# Substitutions in a nanobody modelled against a LuxR family regulator

The target surface covered by the binder was a stretch of β-strands bordered by loops, with hydrophobic side chains lying among charged ones. The target was a protein from Pseudomonadota annotated as a LuxR family transcriptional regulator, possibly a single domain of it, and the binder was a 113-residue nanobody.

Target sequence: MKWLSSTLVAISLALAGPAYSEPIGHSGLIGKWAVDVSRLPIPAEVRPKSVSVTFAEAEGGRLFTRVEVVDPNGAVLYAESVAELNGTPVVVKGNLEADTAAVSMPAPGVLVMQLSRAGVPGSTRIYTVAADRKSMTETAANFGEDGRPVMRTHQFSRVQ

Starting nanobody: QVQLQESGGGLVQAGGSLRLSCAASGNTFIPIWFGWYRQAPGKEREFVAAITLGRDTYYADSVKGRFTISRDNAKNTVYLQMNSLKPEDTAVYYCASDYGDYWGQGTQVTVSS

This is the structural model for those sequences.
Amino acid sequence: MKWLSSTLVAISLALAGPAYSEPIGHSGLIGKWAVDVSRLPIPAEVRPKSVSVTFAEAEGGRLFTRVEVVDPNGAVLYAESVAELNGTPVVVKGNLEADTAAVSMPAPGVLVMQLSRAGVPGSTRIYTVAADRKSMTETAANFGEDGRPVMRTHQFSRVQ
Amino acid sequence: QVQLQESGGGLVQAGGSLRLSCAASGNTFIPIWFGWYRQAPGKEREFVAAITLGRDTYYADSVKGRFTISRDNAKNTVYLQMNSLKPEDTAVYYCASDYGDYWGQGTQVTVSS
Repeated sequence: MKWLSSTLVAISLALAGPAYSEPIGHSGLIGKWAVDVSRLPIPAEVRPKSVSVTFAEAEGGRLFTRVEVVDPNGAVLYAESVAELNGTPVVVKGNLEADTAAVSMPAPGVLVMQLSRAGVPGSTRIYTVAADRKSMTETAANFGEDGRPVMRTHQFSRVQ
Repeated sequence: QVQLQESGGGLVQAGGSLRLSCAASGNTFIPIWFGWYRQAPGKEREFVAAITLGRDTYYADSVKGRFTISRDNAKNTVYLQMNSLKPEDTAVYYCASDYGDYWGQGTQVTVSS
């Protein structure tokens, strides 16, 4: 007699409310956010001078995103995009890791960003703004080469 | 779990050369920063070299002039060319990326006198 393994299907019964449609300006996301680079687990002399993310409202309710890294010698690396909040892929300009991004805002203060490069899936980045609107957590979700899930978090503080 | 894989270690006589490689793999990134660290038995892990996405380089004083770090962004790979090797360069060499978020499992370098 063969035992059949039952796949447990978790049915999400969360009644999704309407898609979040509040203007980006009221989400707490807008502004400039920075990592505390002094806490990076690398020697001080090779730490970046800054790591920041800027979110701004663009025409048509779109989201402008700029990630910026200033290296120890002052060279600027960046990624910029302007995206609708409906998951439509857009080109990422700049010299960081991604060339394509899609974003959605499933809840106030929560931004989901899916990245890719050259048609290859990249990480998922989830930005969660704290209730006081002074801090933001980035959760980066990905897979290692062996297929195991990999998750990292980075803490940002509001600069602007 | 491991997204960095070092290779190129081995046994070499003093005065010799080795080239280490570290490939960043997985679907996710061109690393903004690569670093090499080393750890000899009974010693703390120490910084060796780093390179940014813009190809600025940094070296520990103990290896300046002998080691050269470089990167191939199309392959997401960092290299460490080690020349004029000394017995005190014997260690496990580790690759790191993205400001220390990711580490490889290490490759052994043994320099015989």

All structures and effects on binding described here came from computation rather than experiment. Residues are numbered sequentially along each chain, not by an antibody scheme. Each variant was built on the running best and compared with it.

## CDR2 and the surface around target Asp71

The first variant combined p.Gly54Ala in CDR2 with p.Asp98Glu in CDR3. The starting nanobody could not be placed reliably on the target, so neither original residue had defined contacts. Predicted affinity rose, and both substitutions were carried forward. Ala54 lightly brushed target Asp71, Ala75 and Leu77, while Glu98 made no lasting contact. Alanine may have stiffened the loop, but the two contributions could not be separated.

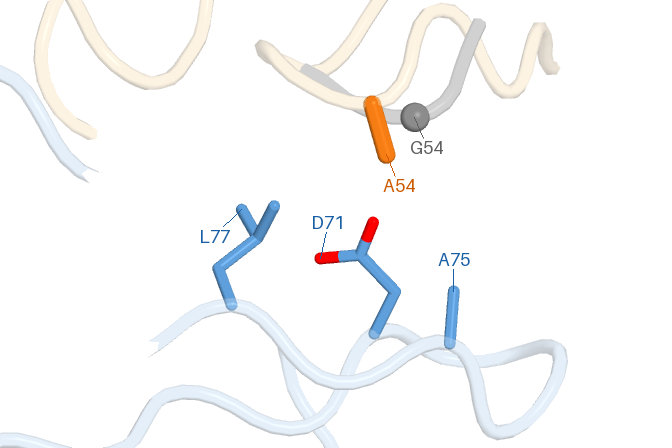
The p.Gly54Ala site with target Asp71, Ala75 and Leu77; close-ups show the old side chain in gray, the new one in orange and target residues in blue. Here and below, any dashes link polar atoms that lie close in one sampled model; the description keeps to bonds found in a majority of the models.

Next, p.Tyr58Phe removed the hydroxyl from a CDR2 ring that rested against target Val46, Pro72 and Asn73. This was computed to be favorable, and the variant became the running best. Phe58 kept the same neighbors. A plain aromatic ring probably suited the nonpolar valine and proline better, since a hydroxyl is costly to shield from water without a partner.

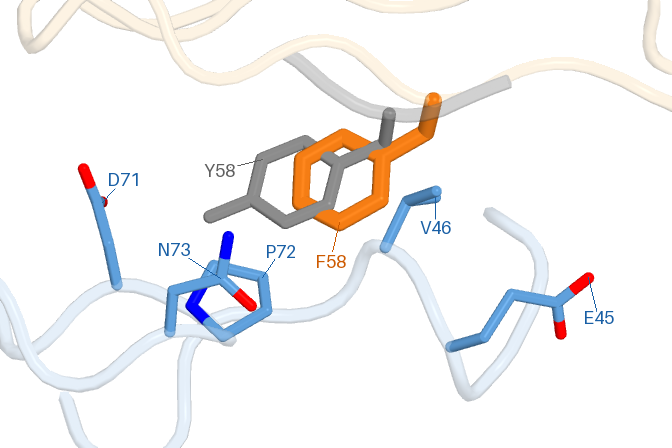
The p.Tyr58Phe site with target Val46, Pro72 and Asn73.

One variant joined p.Thr28Pro, p.Asp56Ser and p.Asp101Glu. Binder Thr28 had no persistent contact, and Asp56 hydrogen-bonded to target Asn73 while lying near the like charge of Asp71. Binder Asp101 bonded to target His154 and made a backbone hydrogen bond with Arg152. The modelled interaction got weaker, and the variant was dropped. Pro28 met target Arg117, Val120, Pro121 and Gly122, and Ser56 bonded to both Asp71 and Asn73. Glu101 held His154 but lost the Arg152 bond. No single substitution could be blamed.

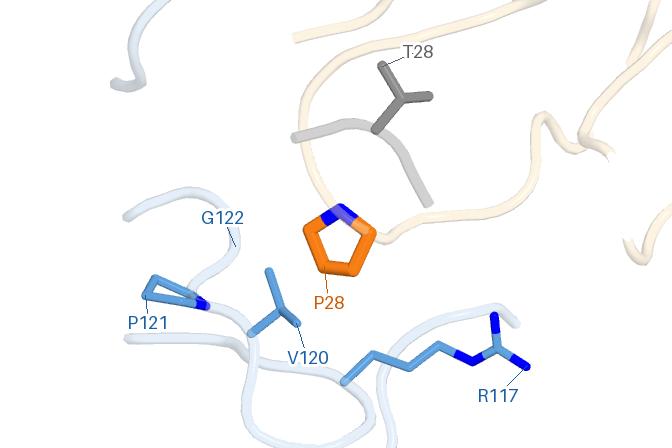
The p.Thr28Pro site with target Arg117, Val120, Pro121 and Gly122, with the old binder laid onto the new pose.

The pair p.Thr28Pro and p.Asp56Ser was then tried alone, again replacing the unengaged threonine and the aspartate beside target Asp71 and Asn73. It was predicted to bind worse and was not kept. Pro28 touched target Val120, and Ser56 again bonded to Asp71 and Asn73. Trading a charge repulsion for a hydrogen bond would ordinarily help, so the contacts did not explain the result.

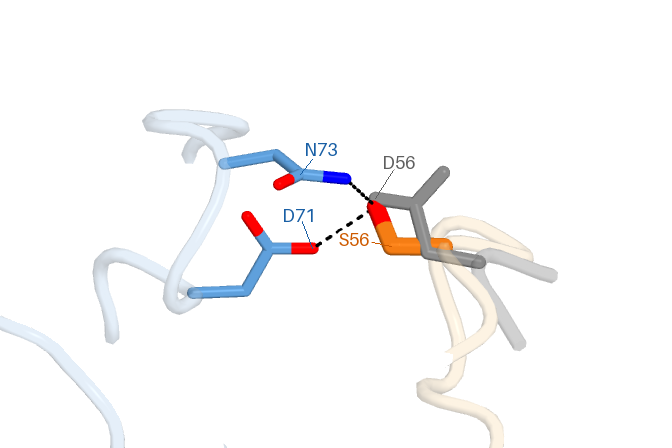
The p.Asp56Ser site with target Asp71 and Asn73.

The substitutions p.Leu53Tyr and p.Gly100Ile enlarged a CDR2 leucine lying against target Leu77 and a CDR3 glycine grazing Pro41 and Ile42. Predicted affinity fell sharply, and both were discarded. The nanobody no longer had a dependable position on the target. Either larger side chain might have crowded the interface.

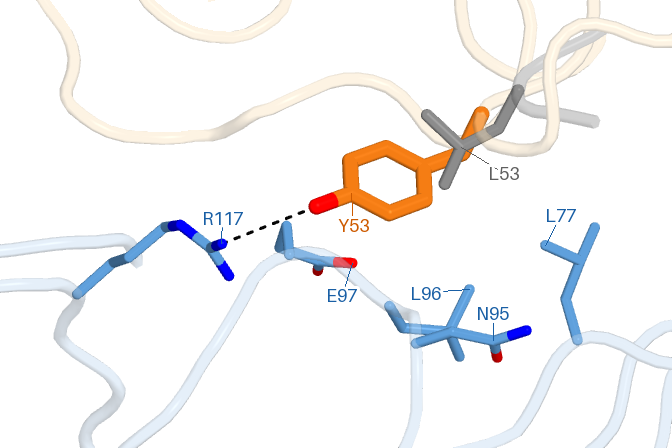
The p.Leu53Tyr site with target Leu77, Leu96, Glu97 and Arg117.

Binder Thr52, which sat against target Asp71, was replaced in p.Thr52Lys. The change was computed to be strongly unfavorable and was rejected. No reliable binding arrangement remained. Although lysine could in principle pair with the aspartate, its long chain probably did not fit where the compact threonine had been.

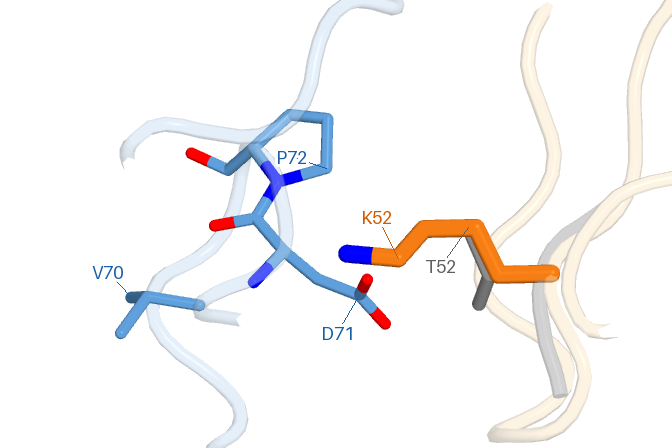
The p.Thr52Lys site with target Val70, Asp71 and Pro72, with the variant laid onto the earlier design's pose.

## The CDR3 and CDR1 sides of the interface

The substitution p.Asp101Asn neutralized the CDR3 residue that bonded to target Arg152 and His154. It was predicted to destabilize the complex, so Asp101 stayed. Asn101 only skimmed target Leu40 and Pro41, while binder Glu98 took over, forming a salt bridge with Arg152 and a hydrogen bond to His154. This rearrangement suggested that the basic patch favored an acidic partner, and that supplying it from position 98 did not fully compensate.

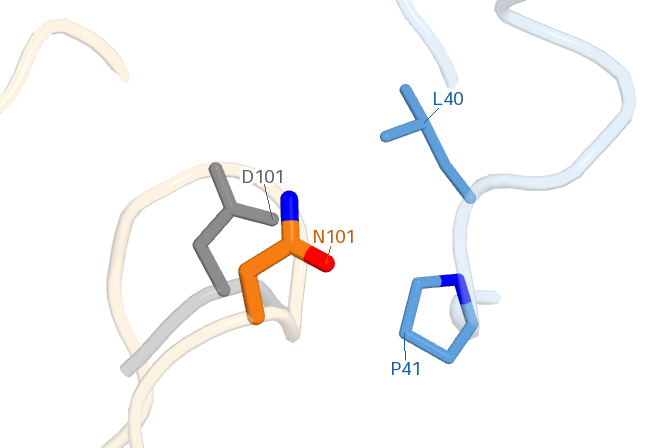
The p.Asp101Asn site with target Leu40 and Pro41, with the old binder laid onto the new pose.

Tested by itself, p.Thr28Pro replaced the CDR1 threonine that lacked a regular partner. Predicted affinity was essentially unchanged, and the running best stood. Pro28 lay against target Val120, Pro121 and Gly122, with no evident benefit. This neutral result pointed to Ser56, alone or together with the proline, as the liability in the earlier pair.

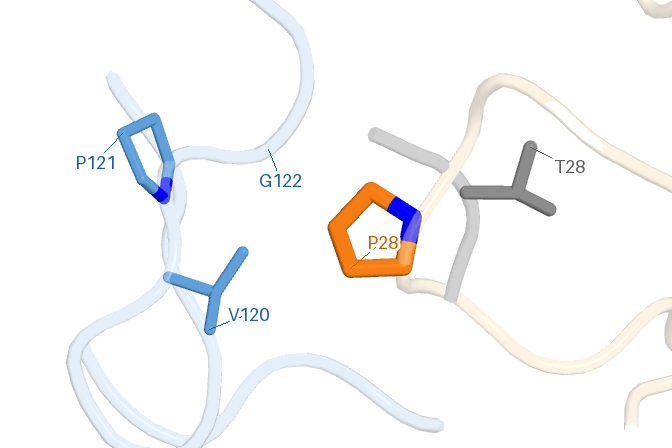
The p.Thr28Pro site with target Val120, Pro121 and Gly122.

Within CDR1, p.Gly26Ile was paired with p.Ile32Tyr. Gly26 had been in marginal contact with target Phe143, Gly144 and Glu145, and Ile32 with Leu96 and Glu97. The modelled interaction got much weaker, and the pair was set aside. Ile26 just reached target Asn142 and Phe143, whereas Tyr32 pressed more fully on Leu96 and Glu97. These contacts did not account for the loss, although added bulk at either position might have distorted the loop.

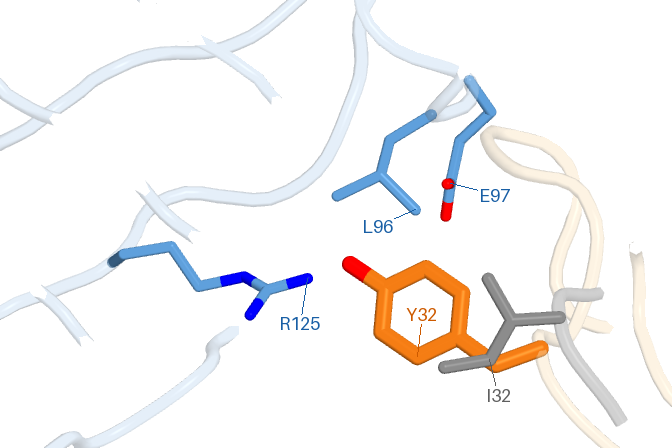
The p.Ile32Tyr site with target Leu96, Glu97 and Arg125.

Another variant carried p.Ile32Asn, p.Phe58Glu and p.Tyr99Met. Ile32 had grazed target Leu96 and Glu97, Phe58 had covered Val46, Pro72 and Asn73, and Tyr99 had nestled against Leu40, Ile42 and Pro48. The combination was predicted to bind far worse and was abandoned. Its placement on the target became uncertain. Removing aromatic rings from nonpolar patches and bringing another acid toward target Asp71 were plausible causes, but neither was isolated.

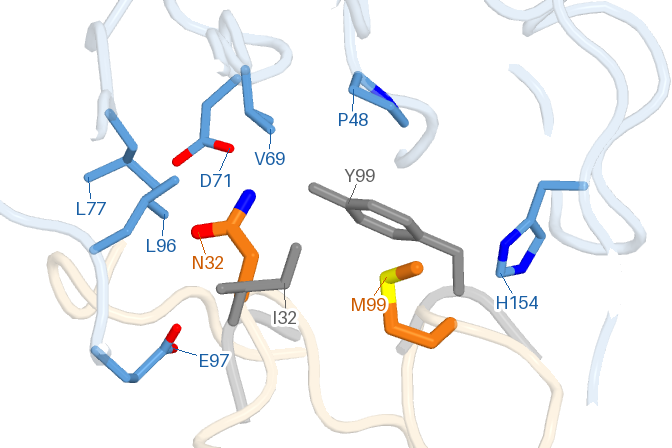
The p.Tyr99Met and p.Ile32Asn sites with target Pro48, Val69, Leu77 and Leu96, with the variant laid onto the earlier design's pose.

## CDR1 and the loop bearing target Leu96 and Glu97

The substitutions p.Thr28Pro and p.Asp101Glu returned alongside p.Ile30Ser. Thr28 had been free of lasting contacts, Ile30 had leaned on target Arg117, and Asp101 had bonded to Arg152 and His154. Together they were predicted to stabilize the complex, and all three entered the running best. Pro28 now lay on target Gly122, Ser123 and Asn142, Ser30 met Glu97, and Glu101 kept the His154 bond.

Elsewhere, binder Gly26 gained a backbone hydrogen bond with target Asn142, and Ile32 reached Val69 and Leu77. Binder Leu53 left Leu77, and Asp56 no longer rested on Asn73. The smaller, polar residue at position 30 may have let CDR1 settle differently, though serine was never tested alone.

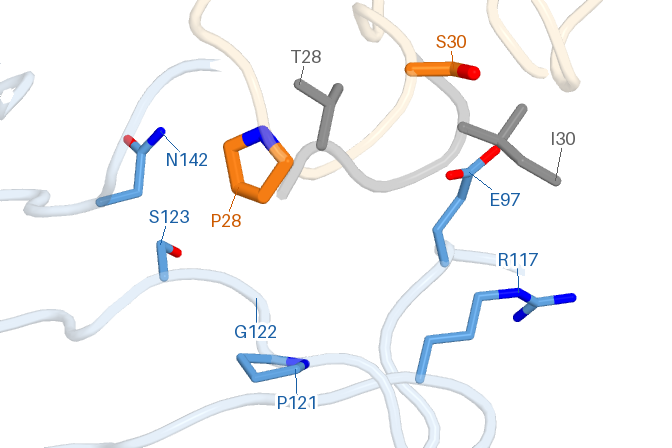
The p.Thr28Pro and p.Ile30Ser sites with target Glu97, Arg117, Gly122, Ser123 and Asn142.

Two side chains were trimmed by p.Ile32Val and p.Thr52Ser. Ile32 had been seated on target Val69 and Leu77, and Thr52 had both touched and hydrogen-bonded to Asp71. Predicted affinity fell steeply, so neither was retained. Val32 contacted target Leu96 instead, Ser52 scarcely reached Asp71, and binder Pro28 lost Asn142. Each substitution removed only one carbon, suggesting that at least one of these positions required a close fit.

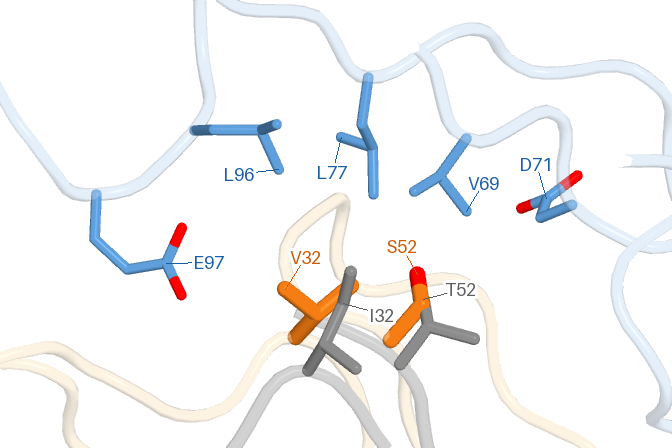
The p.Ile32Val and p.Thr52Ser sites with target Val69, Asp71, Leu77 and Leu96.

The substitution p.Phe34Trp enlarged a CDR1 residue with no consistent target contact. The modelled interaction got stronger, and Trp34 was carried forward. It made no steady contact either, but binder Ser30 gained a hydrogen bond to target Glu97 while Ile32 eased away from Val69 and Leu77. The effect was presumably indirect, with the larger ring adjusting how the nanobody supported CDR1.

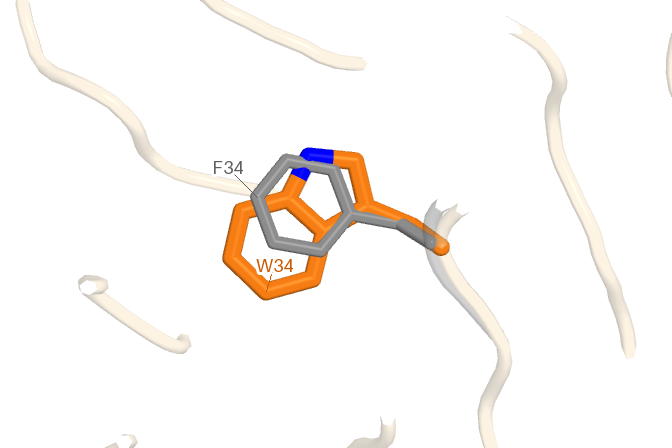
The p.Phe34Trp site, with no target residue close enough to be drawn.

Binder Ile32, by now only grazing target Leu77 and Leu96, was changed by p.Ile32Phe. This was computed to be highly unfavorable, and isoleucine remained. Phe32 lay against Leu96, binder Ser25 reached target Glu145, and Tyr102 bonded to Arg152. However, the adjacent Trp33 lost its hydrogen bond to the backbone of target Val46. Position 32 seemed to matter more for the shape of the loop than for its own contacts, consistent with the poorer predictions for variants bearing Tyr, Asn or Val there.

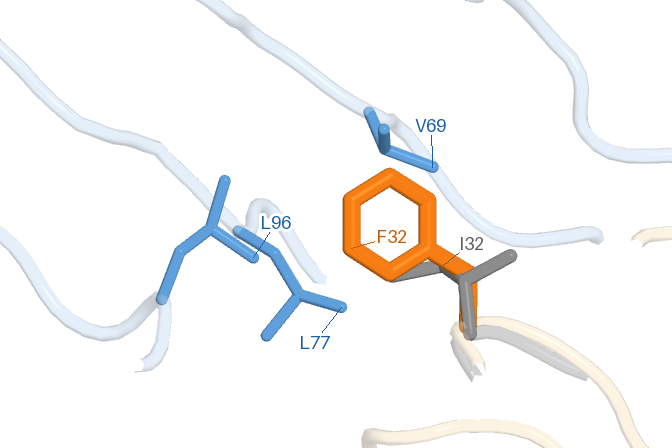
The p.Ile32Phe site with target Val69, Leu77 and Leu96.

## The patches around target Leu115 and Ile42

The pair p.Phe29Asn and p.Tyr99Gly exchanged aromatic residues in CDR1 and CDR3. Phe29 had sat among target Glu97, Ala98, Leu115 and Gly122, and Tyr99 against Leu40, Ile42 and Pro48. The variant was predicted to destabilize the complex severely and went no further. It could not be docked with any certainty, probably because the replacements left both patches unfilled, though their separate effects were unknown.

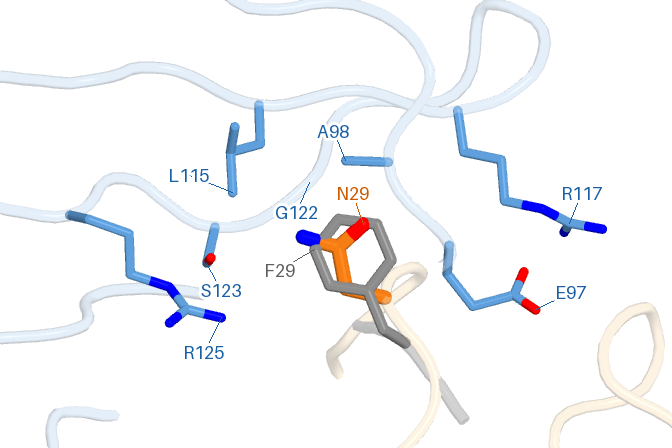
The p.Phe29Asn site with target Glu97, Ala98, Leu115 and Gly122.

With p.Gly100Phe, a ring was added to the CDR3 glycine that passed close to target Pro41 and Ile42. The nanobody was predicted to bind much worse, and glycine was kept. As with the earlier Ile100 variant, no trustworthy arrangement emerged. The position may have lacked room for a bulky side chain or needed a backbone conformation that favors glycine.

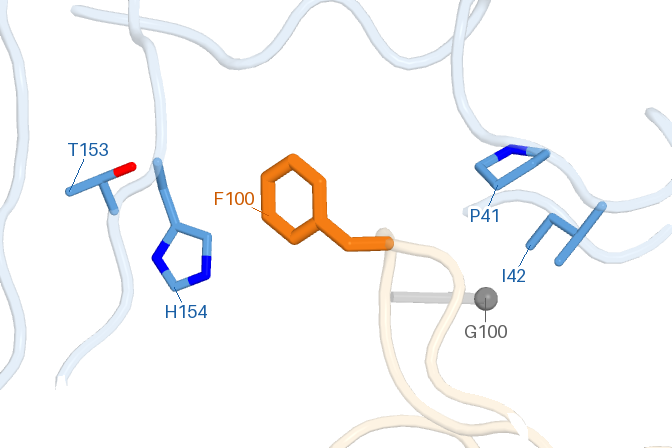
The p.Gly100Phe site with target Pro41, Ile42, Thr153 and His154, with the variant laid onto the earlier design's pose.

The reversion p.Pro28Thr was combined with p.Phe29His. Pro28 had rested on target Gly122 and Asn142, next to the contacts of Phe29 with Glu97, Ala98, Leu115 and Gly122. The modelled interaction weakened greatly, leaving the running best unchanged. Neither new residue held on to the target, and binder Ser30 lost its bonds to Glu97. New contacts from binder Ser25, Leu53 and Glu101 did not compensate. Histidine may have been too polar for this patch, although the loss of proline could also have contributed.

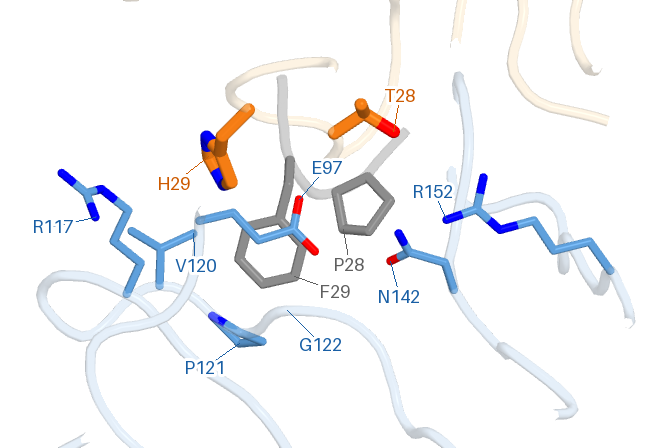
The p.Phe29His and p.Pro28Thr sites with target Glu97, Arg117, Gly122 and Asn142.

A further variant brought together p.Ser30Thr, p.Ala50Glu and p.Tyr99Phe. Ser30 had hydrogen-bonded to target Glu97, Ala50 had brushed Val46, and Tyr99 had covered Leu40, Ile42 and Pro48. Predicted affinity fell, and the variant was not adopted. Thr30 preserved the Glu97 bonds, Glu50 still only brushed Val46, and Phe99 extended its contacts to target Val51. However, binder Thr52 lost Asp71, and Trp33 shifted from target Ile42 to Pro48. An extra acid near the nonpolar Val46 may have disturbed this region, but the cause was not isolated.

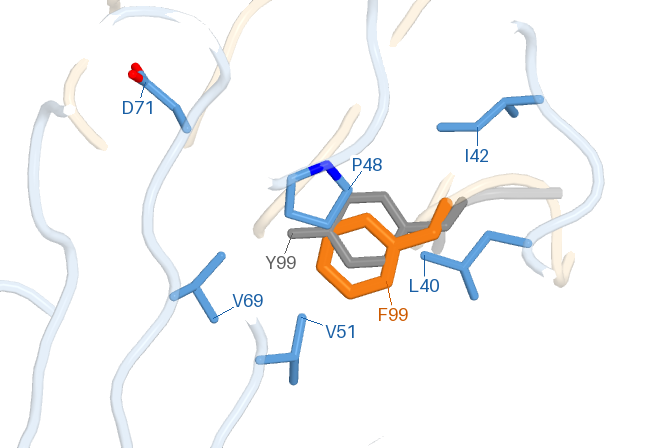
The p.Tyr99Phe site with target Leu40, Ile42, Pro48 and Val51.

## The interface as a whole

The best design overall was the variant that introduced Trp34. It carried p.Thr28Pro, p.Ile30Ser, p.Phe34Trp, p.Gly54Ala, p.Tyr58Phe, p.Asp98Glu and p.Asp101Glu. It was predicted to bind far better than the starting nanobody, with a confidently modelled interface.

Final nanobody: QVQLQESGGGLVQAGGSLRLSCAASGNPFSPIWWGWYRQAPGKEREFVAAITLARDTFYADSVKGRFTISRDNAKNTVYLQMNSLKPEDTAVYYCASEYGEYWGQGTQVTVSS

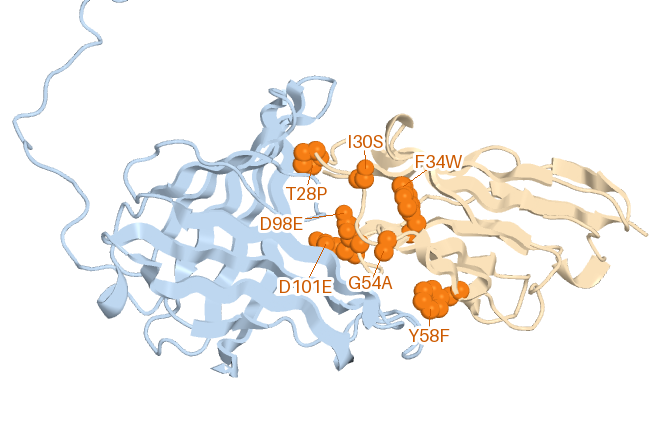
The whole final complex, with the target in pale blue, the binder in pale orange and side chains that differ from the start as orange spheres.

The predictions favored aromatic side chains over the target's nonpolar patches. Binder Trp33, Phe58 and Tyr99, with framework Tyr37 and Phe47, covered the loop from target Leu40 to Pro48, and Phe58 also reached Pro72. Binder Phe29 occupied the patch at target Ala98 and Leu115, with Pro28 beside it on Gly122 and Asn142.

Polar sites were best served by compact partners: binder Ser30 for target Glu97, Thr52 for Asp71, and the Gly26 backbone for Asn142. An acid at binder position 101 was favored near target Arg152 and His154. Small Ala54 lay on target Leu77, while Ile32 and Trp34 appeared to act by shaping CDR1.

The predictions argued against bulk at binder position 100, lysine at 52, phenylalanine at 32 and a neutral amide at 101. Variants that gave up the nonpolar ring at 29 or the rings at 58 and 99 also fared poorly, though always alongside other changes. Removing the apparent charge clash at binder Asp56 brought no predicted benefit, and new contacts often accompanied weaker predicted binding when existing hydrogen bonds were lost.